# Fitting a minibinder to an Azorhizobium DUF2267 protein

The target was a DUF2267 domain-containing protein from Azorhizobium, or possibly one domain of it: MEPLTDRLMARVGLSEAQARSAVRVLSTFLNTEAPPPTRARLHAVLPDLAPATGSGEPEADGDGTSHFGGMARLMRVADRLMAEGLSMIEVQATVREVVAYARETAGDATVDEIVTAIPGLRHAL

The starting design was a 63-residue minibinder: SLEATLRRLRREMRRSMRAFERMLREAPGDRRKRRMYAGRYLAYSIAVEIVAGRVREERRERQ

Modelled complex:
């Protein structure tokens, strides 16, 4: 299986530093927003989107249903990606390739279930 | 329909990108607005990719 960082470098054209940062930012977002059962599922089926080892997991407010919290965090994700030098075109391409990676690795049904369980992503639909 | 939804989301994504570009020209250095517009674009980009996958899945099920 192609590592996600290699995929972003090859298919989006990100530098190694950009690709590592994008994966870190996106995995942090997913693991912060995901309720515990969904987080466990992410770790099991999407290893490149599992959090890196570390004790510094951000404290979720425990409000997986909060629309304001999820959208505010998504805005911070976008801001962080652009701070790493990604253009808006590269941000869109990164999203496309991360979703494609997830569907190829875990299957369409699993990806849909995970996205539905993450409040910030559910409301984008 | 799911296909109609996808067409609408793509239009909104393109509209949000143009709004972001306009914001950058008209309010350079306004980090709060930059974050808000970039976040909106990211949200539509995610929605487009998720719904596009659902359209493909629906088409396979009908074959």
């Amino acid at each position: 299986m192609e590592p996600l960082t290699d995929r972003l470098m090859a298919r989006v054209g990100l530098s190694e530093a950009q690709a590592r940062s994008a994966v870190r930012v996106l995995s942090t977002f997913l693991n912060t927003e995901a309720p515990p059962p969904t987080r466990a599922r992410l770790h099991a089926v999407l290893p490149d989107l599992a959090p890196a080892t570390g004790s510094g997991e951000p404290e979720a407010d425990g409000d997986g249903t909060s629309h304001f919290g999820g959208m505010a965090r998504l805005m911070r994700v976008a801001d962080r990606l652009m701070a790493e030098g990604l253009s808006m075109i590269e941000v869109q391409a990164t999203v496309r390739e991360v979703v494609a990676y997830a569907r190829e690795t875990a299957g369409d049904a699993t990806v849909d279930e995970i996205v539905t369980a993450i409040p910030g992503l559910r409301h984008a639909l | 329909s799911l296909e109609a939804t996808l067409r609408r989301l793509r239009r909104e994504m393109r509209r949000s990108m143009r709004a972001f570009e306009r914001m950058l020209r008209e309010a350079p250095g306004d980090r709060r607005k930059r974050r808000m517009y970039a976040g909106r674009y990211l949200a539509y980009s995610i929605a487009v990719e998720i719904v596009a996958g659902r359209v493909r899945e629906e088409r396979r099920e009908r074959q």

The site was largely helical, with an oily stretch running between charged ends. At one end, target M75, M82 and M88 lay near the acidic D79. Target V95, V99, V115 and L121 continued the hydrophobic surface toward R103, D108 and D112 at the other. The binder's second helix made most of the contacts, with help from F20 on its first helix.

All structures and binding outcomes here are computational predictions, and none comes from an assay. A script chose each candidate's mutations and applied them to the parent sequence, meaning the best design up to that point.

## Along the second helix

With R54E in place, the binder was predicted to underperform the parent sequence by a wide margin. Binder R54, late in the second helix, had formed a salt bridge with target D112, and the mutant could not be placed on the target with confidence. Glutamate probably turned an attraction into a repulsion between acids.

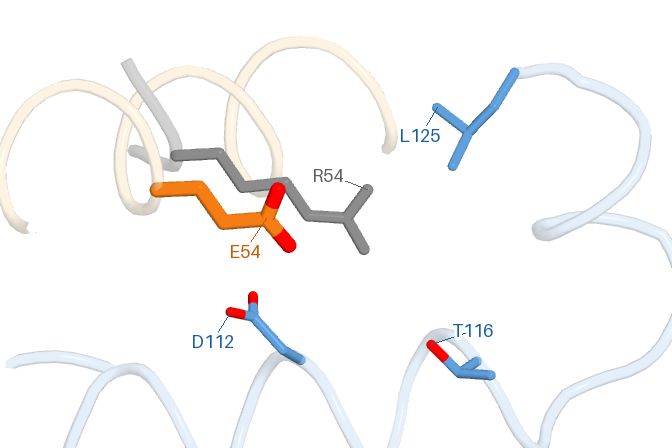
R54E is shown with target D112, T116 and L125, with the old side chain in gray, the new one in orange and target residues in blue. Here and below, any dashes link polar atoms that lie close in one sampled model; the description keeps to bonds found in a majority of the models.

The predicted outcome for M36A, compared with the parent sequence, was a wash. Binder M36, early in the same helix, only grazed target M75, and alanine did likewise. The long methionine side chain seemed to contribute little, but trimming it brought no benefit, so M36 stayed.

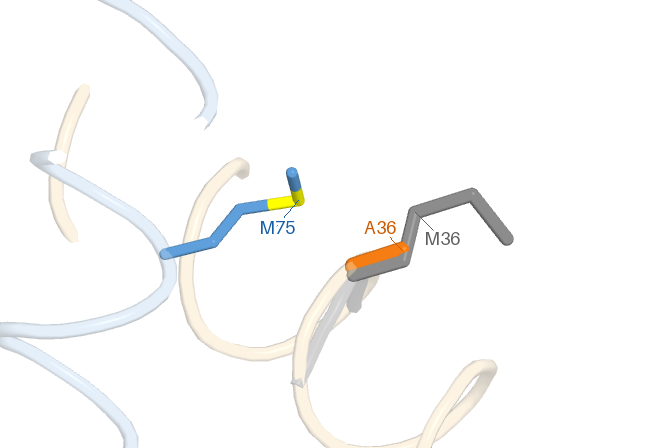
M36A is shown beside target M75.

For E49S+I50L, the computed change in binding was a large decrease. Binder E49 had rested against target V95, R96 and V99, while I50 met target V99, V115 and L125 and made a backbone hydrogen bond to R103. No reliable complex emerged. Serine may have been too short to cover glutamate's patch, although this candidate could not separate the two mutations.

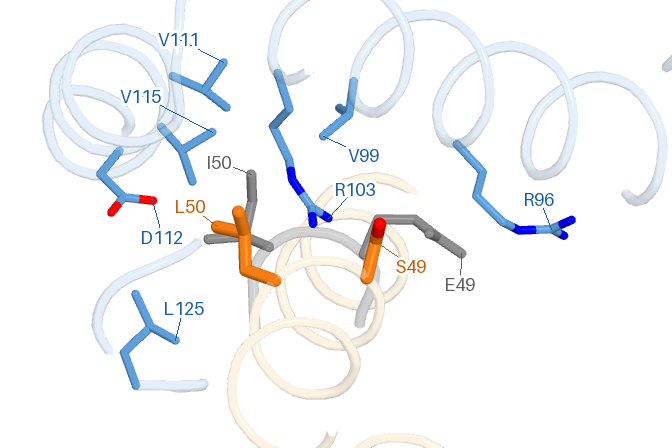
E49S+I50L is shown with target residues including R96, V99, R103, V115 and L125.

Carrying R34N+A47M, the binder was expected to bind less well than the parent sequence. Methionine at binder position 47 kept alanine's contact with target A124 and also reached L121. However, the short, neutral N34 had no stable contact to replace the salt bridge from R34 to target D79, and binder R35 lost touch with target M75. Those losses may have outweighed the added hydrophobic contact.

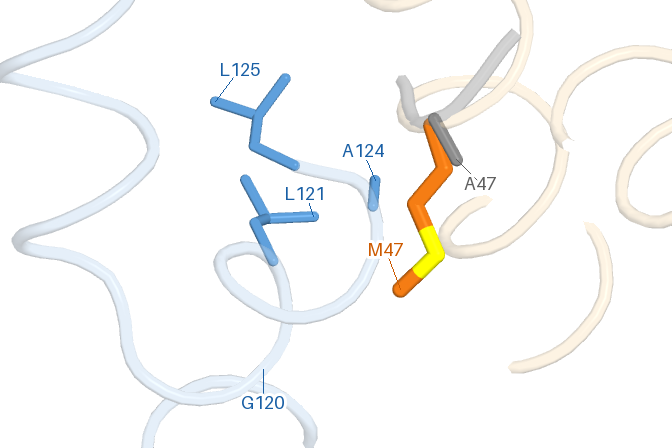
A47M is shown with target G120, L121, A124 and L125.

## The hydrophobic middle

Against the parent sequence, F20Y+S45L came out as a predicted loss. Binder Y20 lay against target M82 and M88 as phenylalanine had, and L45 settled onto target Q92 and V95, which serine had only brushed. Binder A38 gained contact with target M82, E49 formed a salt bridge with target R96, and Y41 traded packing against target Q92 for a hydrogen bond, while R35 left target M75. The added contacts did not explain the loss. One possibility is that tyrosine's hydroxyl was costly to bury among methionines.

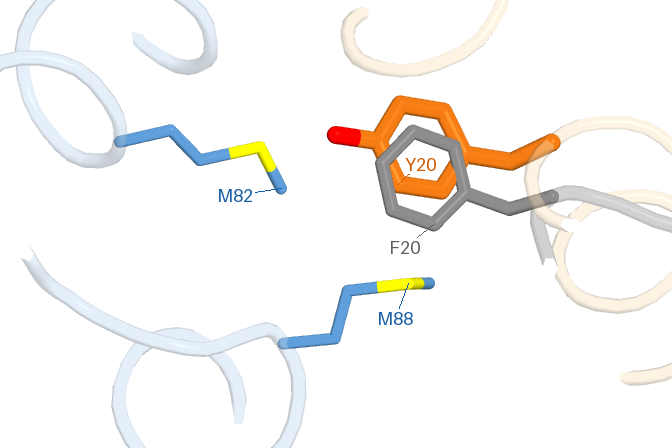
F20Y is shown with target M82 and M88.

Modelled binding fell sharply for L42M+E49Q. Binder L42 had nestled against target L74, V77 and A78, and E49 against V95, R96 and V99, but the mutant's position was uncertain. Flexible methionine might have fitted less snugly than branched leucine, and glutamine removed a negative charge near target R96. Either could have been responsible.

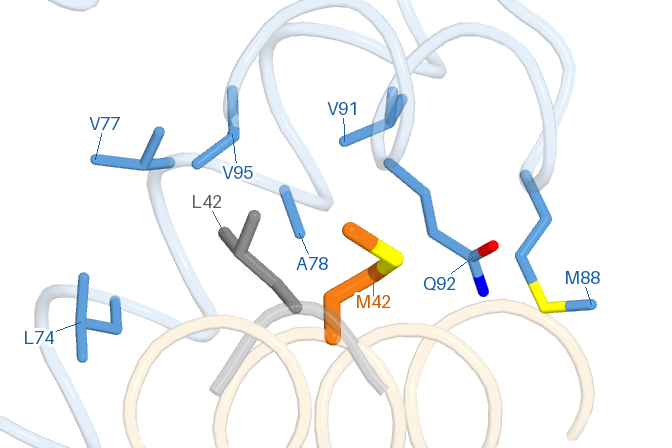
L42M is shown with target residues including L74, V77, A78 and V91.

With M13R+I50L, the binder was predicted to outbind the parent sequence. Binder R13, on the first helix, skimmed target Q92 much as methionine had. L50 preserved isoleucine's contacts with target V99, V115 and L125 and the backbone hydrogen bond to R103. Elsewhere, binder S45 and R54 gained packing against target Q92 and D112, respectively.

Leucine's different branching may have let the helix settle better, though neither mutation could be credited alone. The result also cast suspicion on E49S in the earlier pairing with I50L. Both M13R and I50L entered the parent sequence.

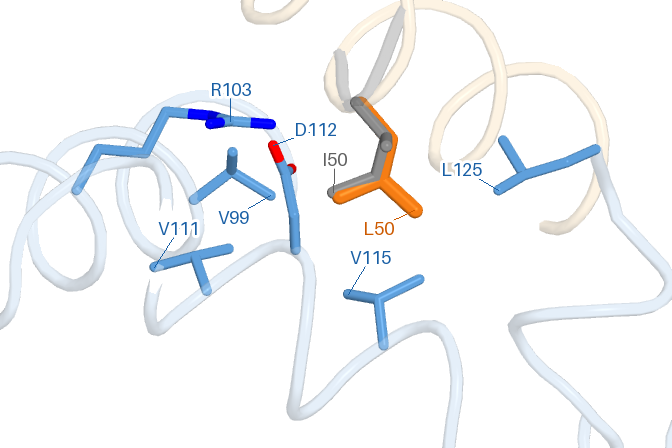
I50L is shown with target residues including V99, R103, V115 and L125.

## The charges near target D112 and R96

The predicted outcome for R54E, now made in the updated parent sequence, was a large loss. Binder R54 had both leaned against target D112 and formed a salt bridge with it, whereas E54 put a negative charge beside that acid, supporting the idea of repulsion. Farther away, binder R35 gained contact with target R76, and R34 lost it with target M82.

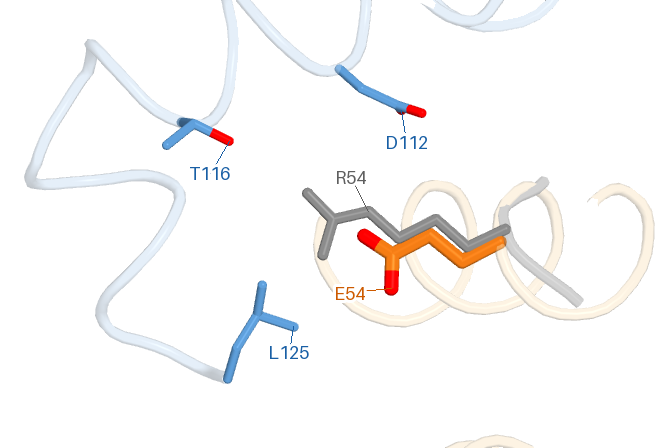
R54E is shown near target D112, T116 and L125.

For E49D, the computed change was a steep decrease in binding. Binder E49 had stretched across target V95, R96 and V99, and the aspartate version yielded no trustworthy arrangement. Aspartate keeps the charge but is one methylene shorter, so charge alone seemed insufficient. Glutamate's extra carbon probably helped it reach the valines.

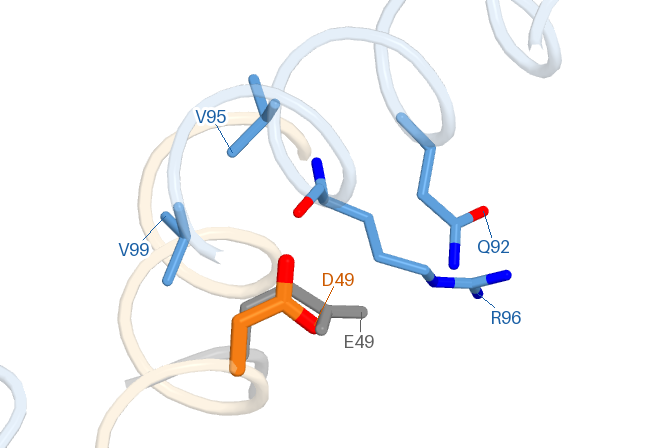
E49D is shown with target Q92, V95, R96 and V99.

## The edge around target M75

With M36F in place, the modelled binder outperformed the parent sequence. By this stage, binder M36 sat against target M75, and phenylalanine kept the same partner. A broad, rigid ring may have offered that methionine a better surface, an advantage that neither methionine nor alanine could supply. F36 was carried forward.

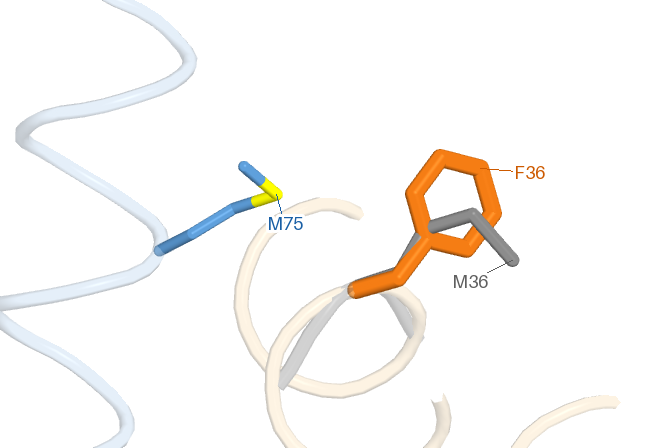
M36F is shown beside target M75.

Relative to the parent sequence, R35M+R54E was a predicted loss. Binder M35 retained arginine's contacts with target M75 and D79 and added R76. At the other end, the contact between binder R54 and target D112 gave way to neighboring negative charges. Given its showing alone, R54E was the likelier cause, and the pair was dropped.

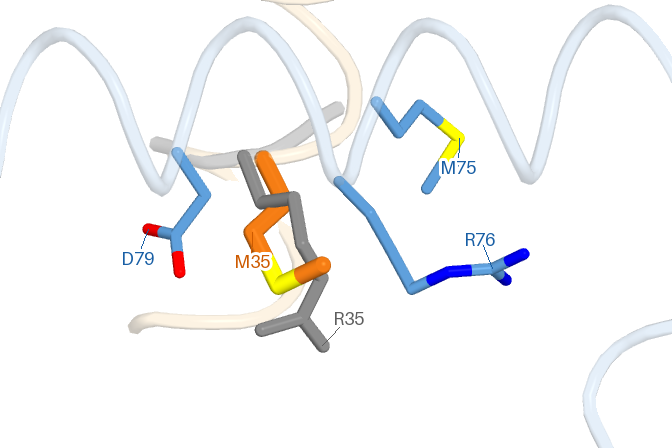
R35M is shown with target M75, R76 and D79.

Computed binding increased for R35M+Y41F. Binder M35 again added target R76 to its contacts with M75 and D79, while F41 met target M88 and Q92 just as tyrosine had. Binder F36 lost its contact with target M75 in this model. Removing a positive charge near target R76 may have helped, as may shedding a hydroxyl near the oily M88, but the effects were not separated. Both mutations joined the parent sequence.

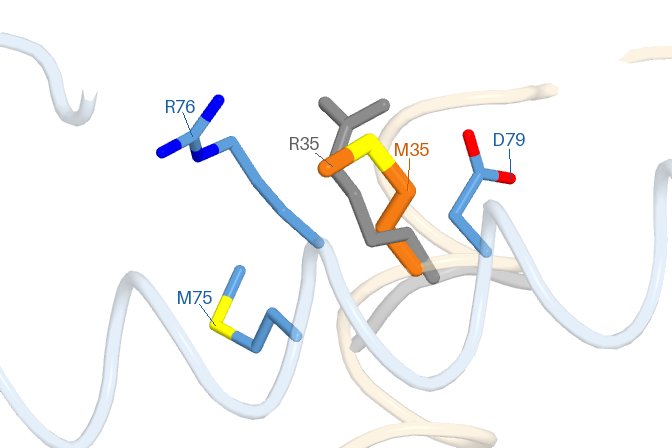
R35M is shown alongside target M75, R76 and D79.

With M35F, the binder was predicted to fall short of the parent sequence. The ring touched the same target residues as methionine: M75, R76 and D79. Binder F36 regained target M75 and F41 reached target V91, while E57 drew away from target D108. These shifts offered no clear explanation, though a flexible chain may suit this partly charged patch better than a bulky ring.

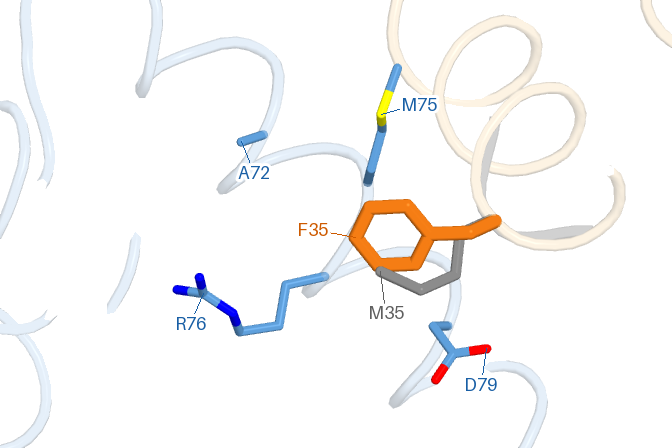
M35F is shown with target A72, M75, R76 and D79.

## The surface around target M88 and Q92

The predicted outcome for A38E+F41M, set against the parent sequence, was a heavy loss. Binder A38 had tucked against target M82 and M88, with F41 against M88 and Q92, and the mutant had no dependable placement. Glutamate probably forced bulk and charge into a tight, oily spot, although losing the ring at binder position 41 could also have mattered.

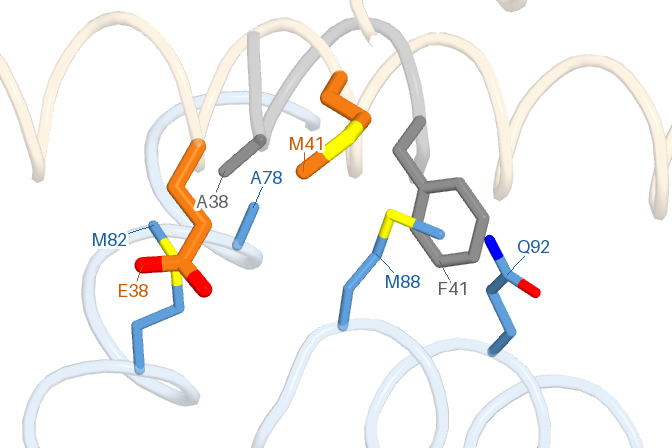
A38E+F41M is shown with target A78, M82, M88 and Q92.

For R13M+F41R, modelled binding dropped steeply. In the parent sequence, binder R13 rested on target Q92, and F41 on M88 and Q92. The new complex was too uncertain to read contacts from. Replacing an aromatic ring with a charge beside target M88 was a plausible cause, but restoring methionine at binder position 13 may have contributed.

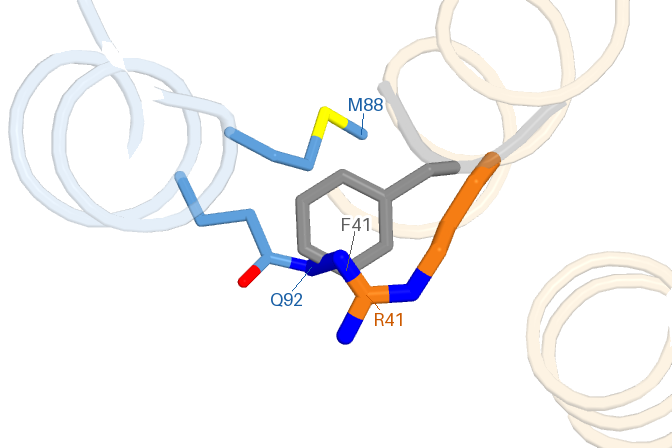
F41R is shown with target M88 and Q92.

With M17L in place, the binder was expected to bind better than the parent sequence. Binder M17, on the first helix, had touched target M88 and I89, whereas leucine kept only M88, so the contacts did not account for the gain. Leucine has fewer conformations to give up on binding and may have made a steadier partner. L17 was kept.

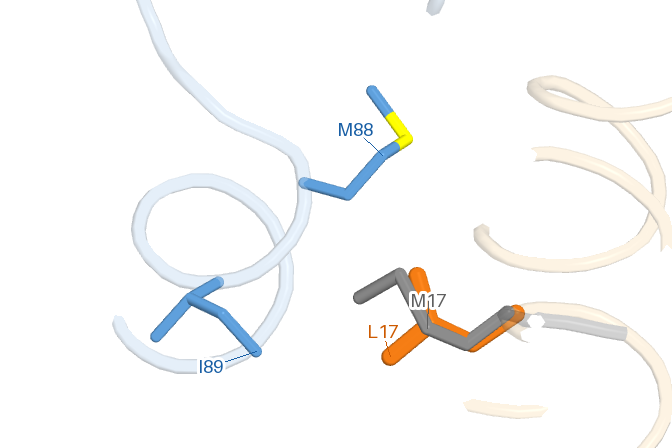
M17L is shown with target M88 and I89.

Compared with the parent sequence, E49Y was a large predicted loss. Binder Y49 kept glutamate's contacts with target V95 and R96 and added packing and a hydrogen bond with Q92, but let go of V99. Binder L17 and A38 also lost target M88 and M82, respectively, and binder E57 lost a salt bridge with target R103. Such scattered losses suggested that the large ring had shifted the whole binder.

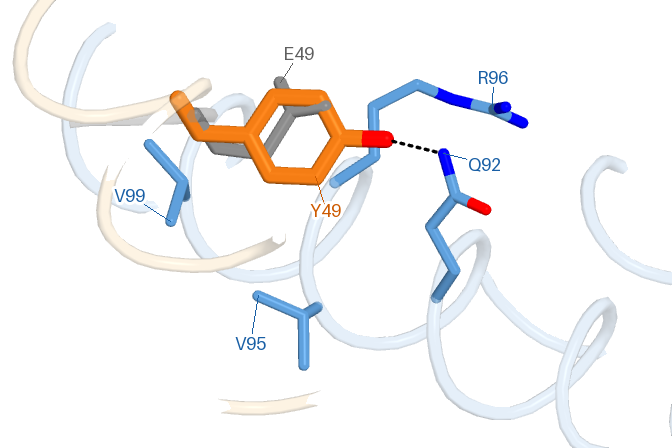
E49Y is shown with target Q92, V95, R96 and V99.

The computed change in binding for F20M was a decrease. Binder M20 still met target M82 and M88, but A38 lost contact with both. Binder I46 also lost target L121, although S45 gained target V95. The rigid phenylalanine ring may have held the surrounding surfaces in register, and F20 remained.

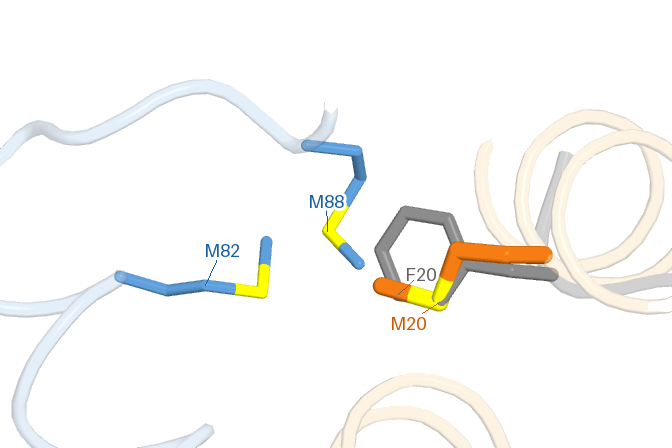
F20M is shown with target M82 and M88.

## The interface as a whole

The best design overall carried M13R+M17L+R35M+M36F+Y41F+I50L: SLEATLRRLRRERRRSLRAFERMLREAPGDRRKRMFYAGRFLAYSIAVELVAGRVREERRERQ

It was predicted to bind far better than the starting design, and its interface was modelled with confidence. Binder F36 lay against target M75 in this complex, and salt bridges flanked the hydrophobic middle, linking binder R31 and R34 to target D79, R54 to target D112, and E57 to target R103.

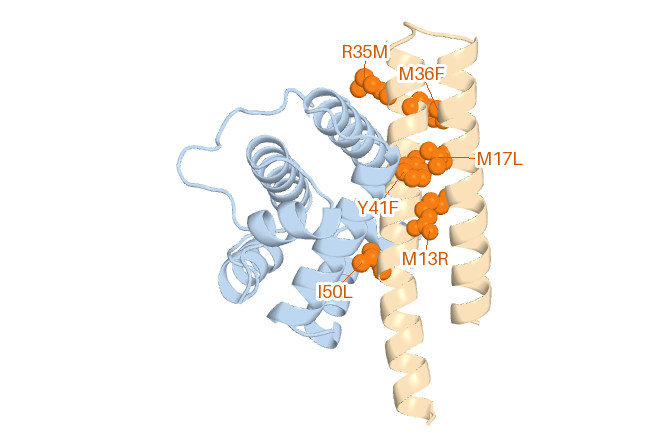
The whole final complex is shown with the target in pale blue, the binder in pale orange and the side chains that differ from the start as orange spheres.

For this target, the predictions favor a close-fitting nonpolar cluster around target M82 and M88, with leucine at binder position 17, phenylalanine at 20 and 41, and a small alanine at 38. Beside target M75, they favor a flexible methionine at binder position 35 and a phenylalanine at 36. Binder L42, I46 and L50 cover the remaining oily stretch. The preferences at 38, 41, 42 and 50, like that for arginine at 13, rest on paired mutations, and I46 was never varied.

Among charged positions, the predictions most clearly favor arginine at binder position 54, facing target D112, and glutamate at 49, whose length and charge seem suited to target V95, R96 and V99. They argue against an acid at 54, a shorter or much bulkier residue at 49, a ring at 35 and the loss of the ring at 20. More tentatively, they favor keeping binder R34 beside target D79 and keeping charge out of binder positions 38 and 41.